The target is Sjogrens syndrome scleroderma autoantigen 1, from Methanococcales (the sequence may be one domain of it).

Target: MDPIKITSEELLKGAKMLSKHCEKCGFPLFEKDGKIYCAICNKSNLEDSHKLDKNDIIDKKIDYLLEKLKNENEISRIKEIGEAIAILIKIKKELY

Starting binder: SMSIEEILERILEQLREQIQAVVQEVKEEGEPSEEEEERIEELLRLFVIDARALRRVREAAAAQ

Folding the sequences together gives this model.
Amino acid sequence: MDPIKITSEELLKGAKMLSKHCEKCGFPLFEKDGKIYCAICNKSNLEDSHKLDKNDIIDKKIDYLLEKLKNENEISRIKEIGEAIAILIKIKKELY
Amino acid sequence: SMSIEEILERILEQLREQIQAVVQEVKEEGEPSEEEEERIEELLRLFVIDARALRRVREAAAAQ
């Protein structure tokens, strides 16, 4: 089961993507028939267990930084790691 | 200057807007091309990365 593909299929079926995201797993929240839901969170494997497919060097750097962020407790280091992730996301978004 | 929290929030909003734009293009075309599907999936991957980073940053701030 691929959560990226599940979410993409939900979008393509016409579910309304909200401005908010699931606080547990990070995937977008949807609305259907007045009900707000996360397409993923009814599963036992949440956020950190859901692998995100990666095929290039930027994706590998992002994955490394996410692993470091998971275990980091100092605010200054968390900020530096977050800035690096934000830069890499911006680069990938613009390259595409 | 913007805080890292503000930067991640802004990027998340931009990613949502881009995802919505591609989905709208697919609706107008009727069926997604392979390129559109790949674009949506890559944007979703980036969205989740941003959202998870944002949560960690917020959790760290709340633990002060």
């Amino acid at each position: 089961m691929d959560p990226i593909k599940i979410t993409s299929e939900e979008l393509l079926k016409g579910a309304k993507m909200l401005s908010k995201h699931c606080e547990k797993c990070g995937f977008p929240l949807f609305e259907k028939d007045g009900k707000i839901y996360c397409a993923i969170c009814n599963k036992s494997n949440l956020e950190d267990s859901h692998k995100l497919d990666k095929n290039d060097i930027i994706d590998k750097k992002i994955d490394y930084l996410l692993e470091k962020l998971k275990n980091e407790n100092e605010i200054s280091r968390i900020k530096e790691i977050g800035e690096a992730i934000a830069i890499l996301i911006k680069i990938k978004k613009e390259l595409y | 200057s913007m805080s890292i929290e503000e930067i991640l929030e802004r990027i998340l909003e931009q990613l949502r807007e881009q995802i919505q734009a591609v989905v709208q293009e697919v609706k107008e075309e009727g069926e997604p091309s392979e390129e559109e599907e790949e674009r949506i999936e890559e944007l979703l991957r980036l969205f989740v990365i941003d959202a998870r980073a944002l949560r960690r940053v917020r959790e760290a701030a709340a633990a002060q």

Every structure here is modelled, and "better" or "worse" reflects a computed interface score, not an affinity anyone has measured.

The first mutant changes Arg55 to Met, in the binder's helix 2. Binding after Arg55 to Met is predicted to be stronger. Arg55 only grazes the target's Glu23, Lys24 and Asp48. Met55 lies against target His21 and Glu23 instead, while Ile40 of the binder loses its touch on Leu12. The likely gain is a flexible, uncharged side chain that fits this loop surface more closely. Met55 joins the baseline.

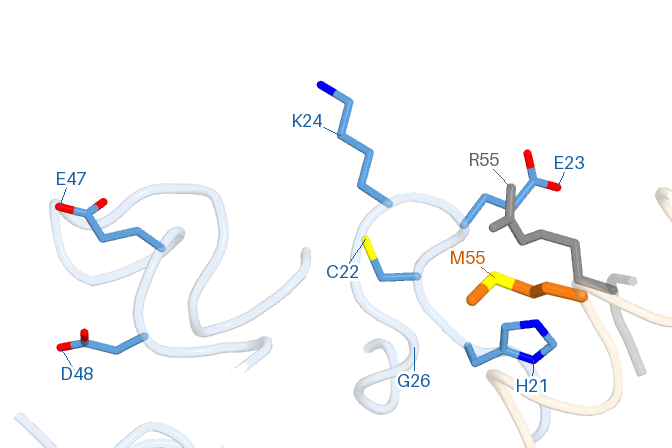
Arg55 to Met, with the old side chain in gray, the new one in orange and target residues including His21, Glu23, Lys24 and Asp48 in blue. Throughout, dashed lines are the polar contacts of just the one model drawn; the discussion ignores those that don't recur across predictions.

The next mutant carries Glu41 to Arg and Leu46 to Glu, both in helix 2. The binder bearing this pair is predicted to engage the target as tightly as the baseline does. Glu41 forms a salt bridge with target Lys5 and touches Ile4; Arg41 keeps only Ile4. Leu46 sits on Lys92 and Lys93, and Glu46 finds no steady partner. The pose shifts, and binder Glu13 picks up a hydrogen bond to target Ser19, which may offset the losses. The baseline stays as it was.

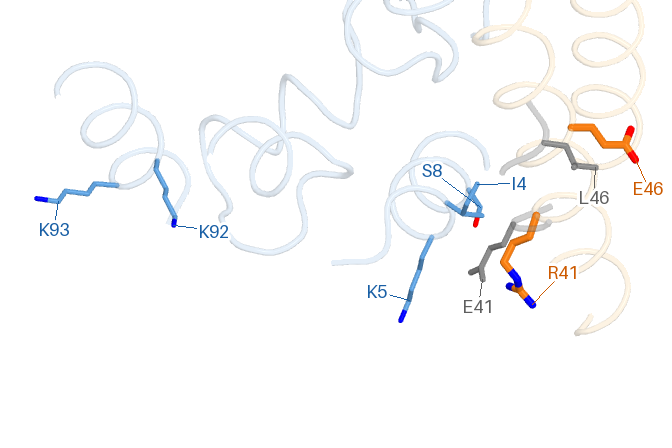
Glu41 to Arg and Leu46 to Glu, with target Ile4, Lys5, Ser8, Lys92 and Lys93.

Gln24 to Arg sits in helix 1. The Gln24 to Arg mutant — no gain, no loss, by prediction. Neither side chain has a steady contact with the target, so the added positive charge probably stays in solvent. Gln24 remains in the baseline.

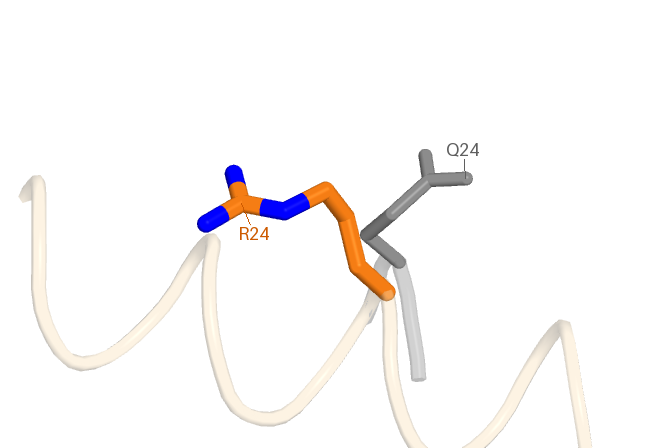
Gln24 to Arg, where no target residue is close enough to be drawn.

Glu31 to Ser falls in the loop between the binder's two helices. When you put Glu31 to Ser into the binder, predicted affinity for the target holds. Here too, neither residue has a steady target contact, so losing a negative charge probably matters little. Glu31 stays.

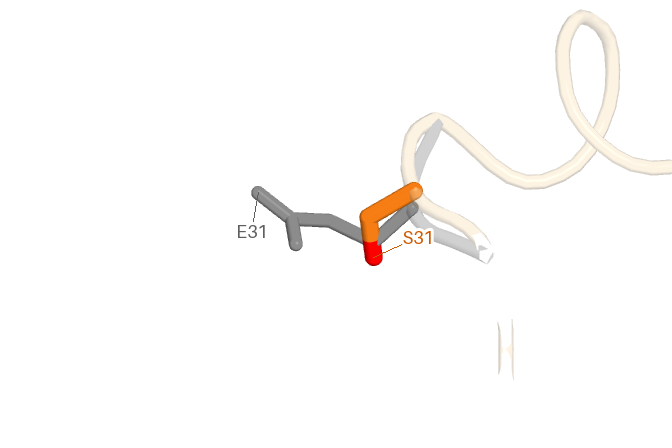
Glu31 to Ser, where no target residue is close enough to be drawn.

Looked at Ile11 to Val with Leu15 to Arg today, both in helix 1. Predicted call: does nothing to binding. Ile11 rests on target Ala86, and the shorter Val11 loses that contact. Leu15 just brushes Lys93; Arg15 puts a second positive charge beside it. The pose shifts and binder Gln14 drops its hydrogen bond to Lys93. This edge of the interface probably contributes little, since these losses leave the prediction level. Neither mutation is kept.

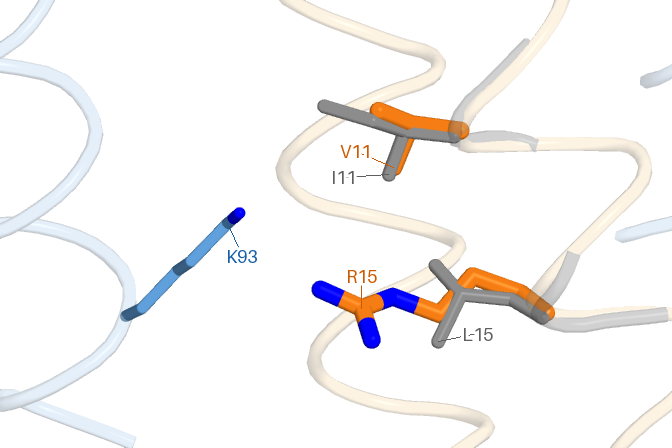
Ile11 to Val and Leu15 to Arg, with target Lys93.

Arg16 to Lys, in helix 1, comes together with Arg45 to Tyr, in helix 2. Binding after this pair of mutations is predicted to be stronger. Arg16 lies on target Met17 and Ser19, and Lys16 covers those plus Leu18. Arg45 leans on Ile4; Tyr45 turns to His50 and Lys54 and hydrogen-bonds to Asp63. Tyr suits that polar patch plausibly, having both a ring and a hydroxyl, but the mutant can't say which mutation does the work. Lys16 and Tyr45 both enter the baseline.

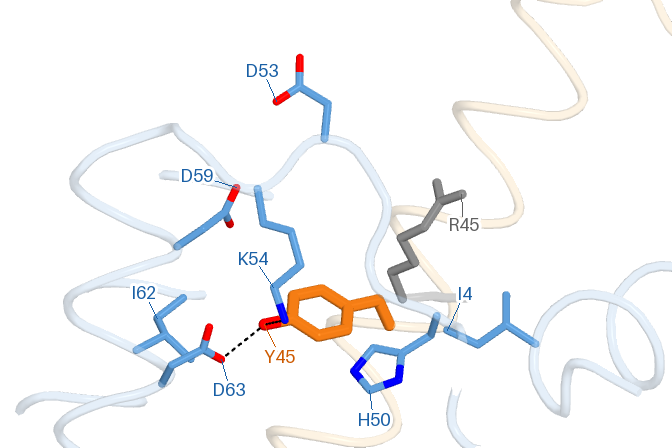
Arg45 to Tyr, with target residues including Ile4, His50, Lys54 and Asp63.

Now Arg39 to Gln and Met55 to Arg, both in helix 2. The binder bearing them is predicted to engage the target far less tightly than the baseline does. Arg39 touches Tyr96 and its side chain hydrogen-bonds to the backbone of Lys93; Gln39 has no steady contact. Arg55 gains hydrogen bonds to the backbone of Glu23 and Lys24 but gives up Met55's contact with His21. Those new bonds evidently don't make up for the rest, though the two mutations can't be separated. Arg39 and Met55 stay.

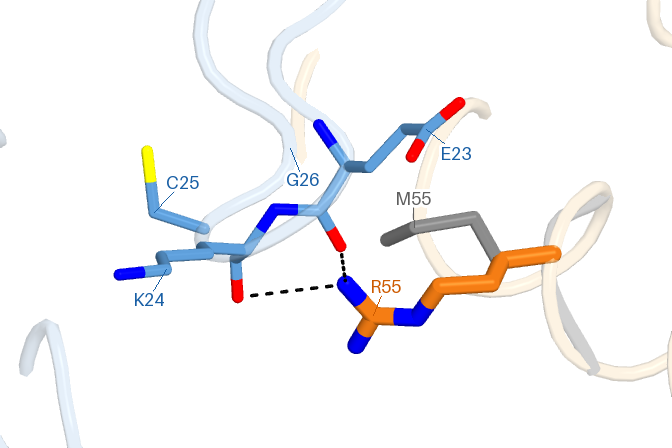
Met55 to Arg, with target Glu23, Lys24, Cys25 and Gly26.

This mutant combines Leu12 to Ala in helix 1 with Ile49 to Leu, Met55 to Asn and Val57 to Asn in helix 2. The four-mutation variant — drop; predicted to bind the target much worse. Position 12 barely meets Ser19 and His21 either way. Leu49 loses Ile49's contacts with Ile62, Leu66 and Ile89, Asn55 only skims Glu23, and Asn57 loses a faint touch on Ile78. Swapping non-polar side chains for polar or smaller ones probably weakens the contact overall, with no single culprit shown. None is kept.

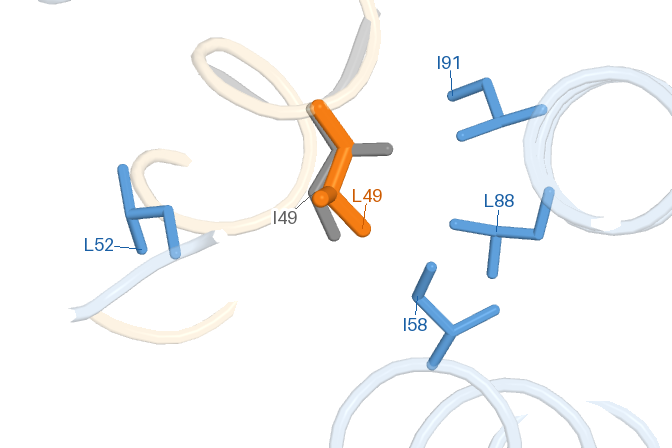
Ile49 to Leu, with target Leu52, Ile58, Leu88 and Ile91.

Next come Ile11 to Met and Lys27 to Gln in helix 1, and Val48 to Leu and Arg58 to Met in helix 2. When you put these four into the binder, predicted affinity for the target falls. Met11 loses Ala86, and Met58 loses Arg58's light touch on His21. Gln27 grazes Leu11 and Leu12 as well as Gly14, and Leu48 keeps Val48's contacts with Gly26 and Phe27. The contacts don't single out a cause. The baseline is unchanged.

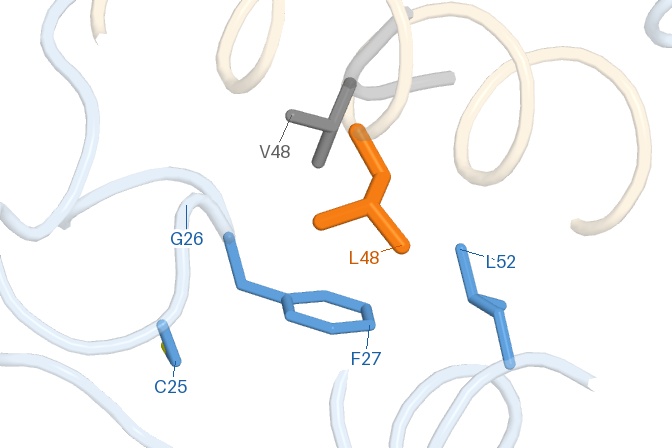
Val48 to Leu, with target Cys25, Gly26, Phe27 and Leu52.

Looked at Val48 to Leu with Ala53 to Trp today, both in helix 2. Predicted call: sharply reduces binding. In the baseline, Val48 meets target Gly26 and Phe27 while Ala53 meets Ile85. The model can't place this mutant reliably, so its new contacts can't be read. Trp is far larger than Ala, and a clash at position 53 is a fair guess. Val48 and Ala53 stay.

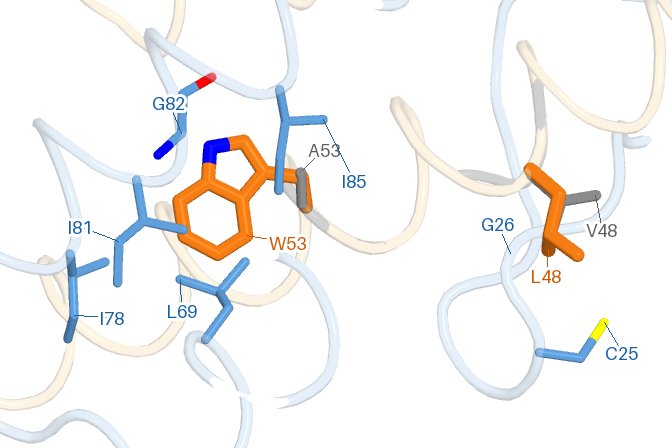
Ala53 to Trp and Val48 to Leu, with target residues including Gly26, Ile78, Gly82 and Ile85.

Asp50 to Phe and Arg52 to Met are neighbours in helix 2. Binding after this pair is predicted to be weaker. Asp50 rests on target Ile89, and Arg52's side chain hydrogen-bonds to the backbone of Cys25. Phe50 and Met52 hold no steady contact. Met cannot replace Arg's hydrogen bond, which may be part of the cost. Both original residues stay.

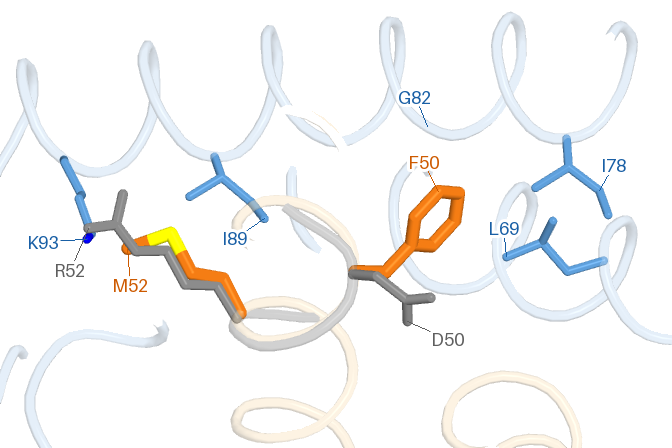
Asp50 to Phe and Arg52 to Met, with target Leu69, Ile78, Gly82, Ile89 and Lys93.

Leu12 to Val and Lys16 to Leu both lie in helix 1. The binder bearing them is predicted to engage the target far less tightly than the baseline does. Val12 loses Leu12's light touch on Ser19 and His21. Leu16 still covers Met17, Leu18 and Ser19, just as Lys16 does, but without a charge. Contact lists alone don't explain so large a drop; the missing charge may matter. Neither mutation is kept.

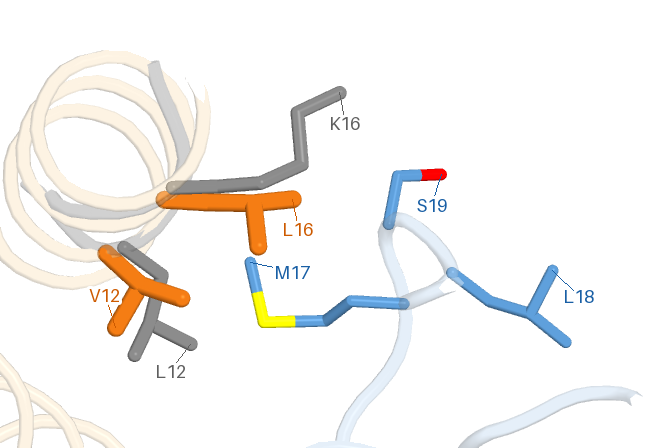
Lys16 to Leu and Leu12 to Val, with target Met17, Leu18 and Ser19.

This mutant has Lys16 to Arg in helix 1, plus Glu37 to Leu, Phe47 to Tyr and Ile49 to Arg in helix 2. The four-mutation variant — keeper; predicted to bind the target better. Arg16 keeps Lys16's contacts and adds hydrogen bonds to the backbone of Met17 and Leu18, a plausible source of the gain. Leu37 brushes Leu12. Tyr47 holds Met17, His21 and Pro28 but leaves Ser19, and Arg49 gives up its three target contacts. Binder Ile4 also loses Lys79, Gly82 and Glu83, so those contacts look dispensable. All four mutations are carried forward, their shares unknown.

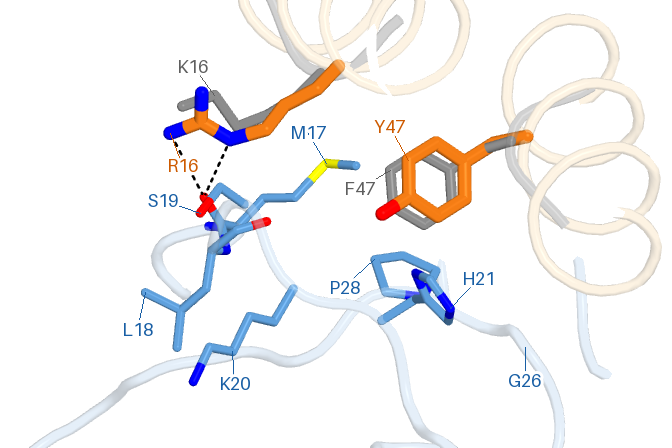
Phe47 to Tyr and Lys16 to Arg, with target residues including Met17, Leu18, Ser19, His21 and Pro28.

Leu44 to Phe is a lone mutation in helix 2. When you put it into the binder, predicted affinity for the target falls sharply. Leu44 nestles among Ile4, Thr7, Ser8, Leu11 and Pro28. Phe44 touches all of these and Met17 too, yet binder Ile19 loses Leu11. More contact is not better here; the ring is probably too bulky for the site. Leu44 stays.

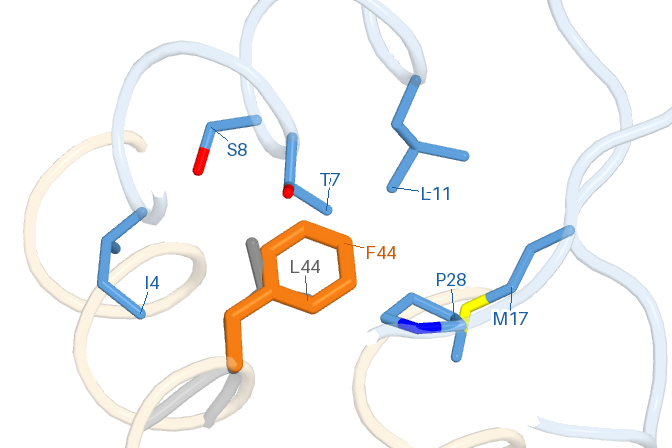
Leu44 to Phe, with target Ile4, Thr7, Ser8, Leu11, Met17 and Pro28.

Looked at Val48 to Tyr today, alone in helix 2. Predicted call: sharply reduces binding. Tyr48 keeps Phe27 and reaches Pro3 but loses Gly26. The pose shifts: binder Ala51 leaves His21 and Gly26, and Val26 leaves Leu12. New contacts elsewhere, including Glu41 on Lys5, don't compensate. Tyr is probably too large for a spot that Val fills. Val48 stays.

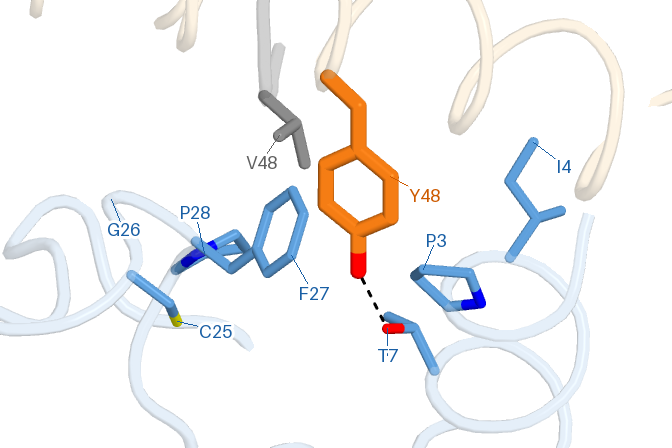
Val48 to Tyr, with target residues including Pro3, Gly26, Phe27 and Pro28.

Arg16 to Lys and Val23 to Ala in helix 1 join Leu44 to Met and Tyr47 to Lys in helix 2. Binding after these four mutations is predicted to be weaker. Lys16 loses the backbone hydrogen bonds and Leu18, though it bonds to Ser19. Ala23 still meets Leu11. Met44 gains Met17 but loses Ser8 and Leu11, and Lys47 swaps Tyr47's broad contact for a hydrogen bond to His21. Losing non-polar and aromatic surface probably hurts, but the shares can't be split. The baseline stands.

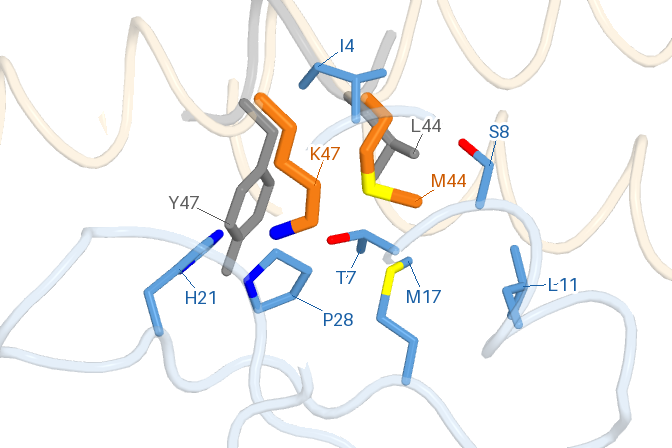
Leu44 to Met and Tyr47 to Lys, with target residues including Ile4, Leu11, Met17, His21 and Pro28.

The best design overall is therefore the one with Leu37, Tyr45, Tyr47, Arg49 and Met55, and with Arg back at position 16. It is predicted to bind far better than the starting binder.

Best design: SMSIEEILERILEQLREQIQAVVQEVKEEGEPSEEELERIEELLYLYVRDARALMRVREAAAAQ

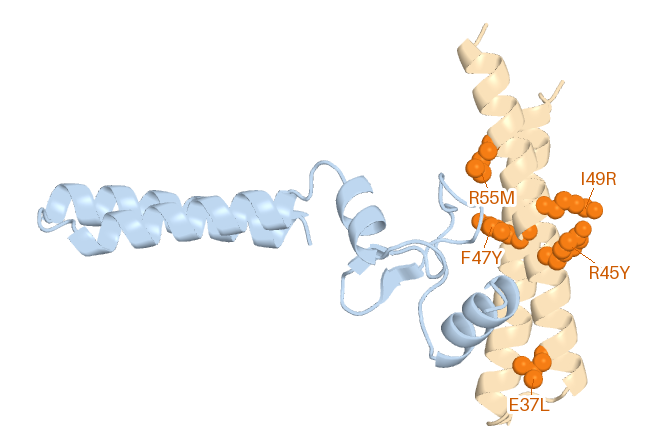
The whole complex, target in pale blue and binder in pale orange, with side chains that differ from the start as orange spheres.

What the predictions favor is a snug, mostly non-polar core with a few well-placed polar groups. Position 44 wants Leu, against target Ile4, Thr7, Ser8, Leu11 and Pro28; Phe alone is costly, and Met appears only in a weaker group. Position 48 wants Val beside Gly26 and Phe27: Tyr alone is costly, and Leu features in two losing groups. Met55 is the clearest gain, helping on its own against His21 and Glu23, while Arg and Asn there turn up only in losing groups.

Elsewhere the evidence is shared among mutations. Position 16 seems to want a positive charge near Met17 to Ser19, with Arg adding backbone hydrogen bonds. Position 47 seems to want an aromatic ring over Met17, His21 and Pro28, and Tyr45 suits the polar patch at His50 and Asp63. Keeping Arg52, bonded to the Cys25 backbone, looks prudent.

Avoid oversized side chains at 44 and 48, and probably at 53. Don't chase contact counts: Phe44 gains one and still loses. Positions 24 and 31, away from the target, tolerate the changes tried.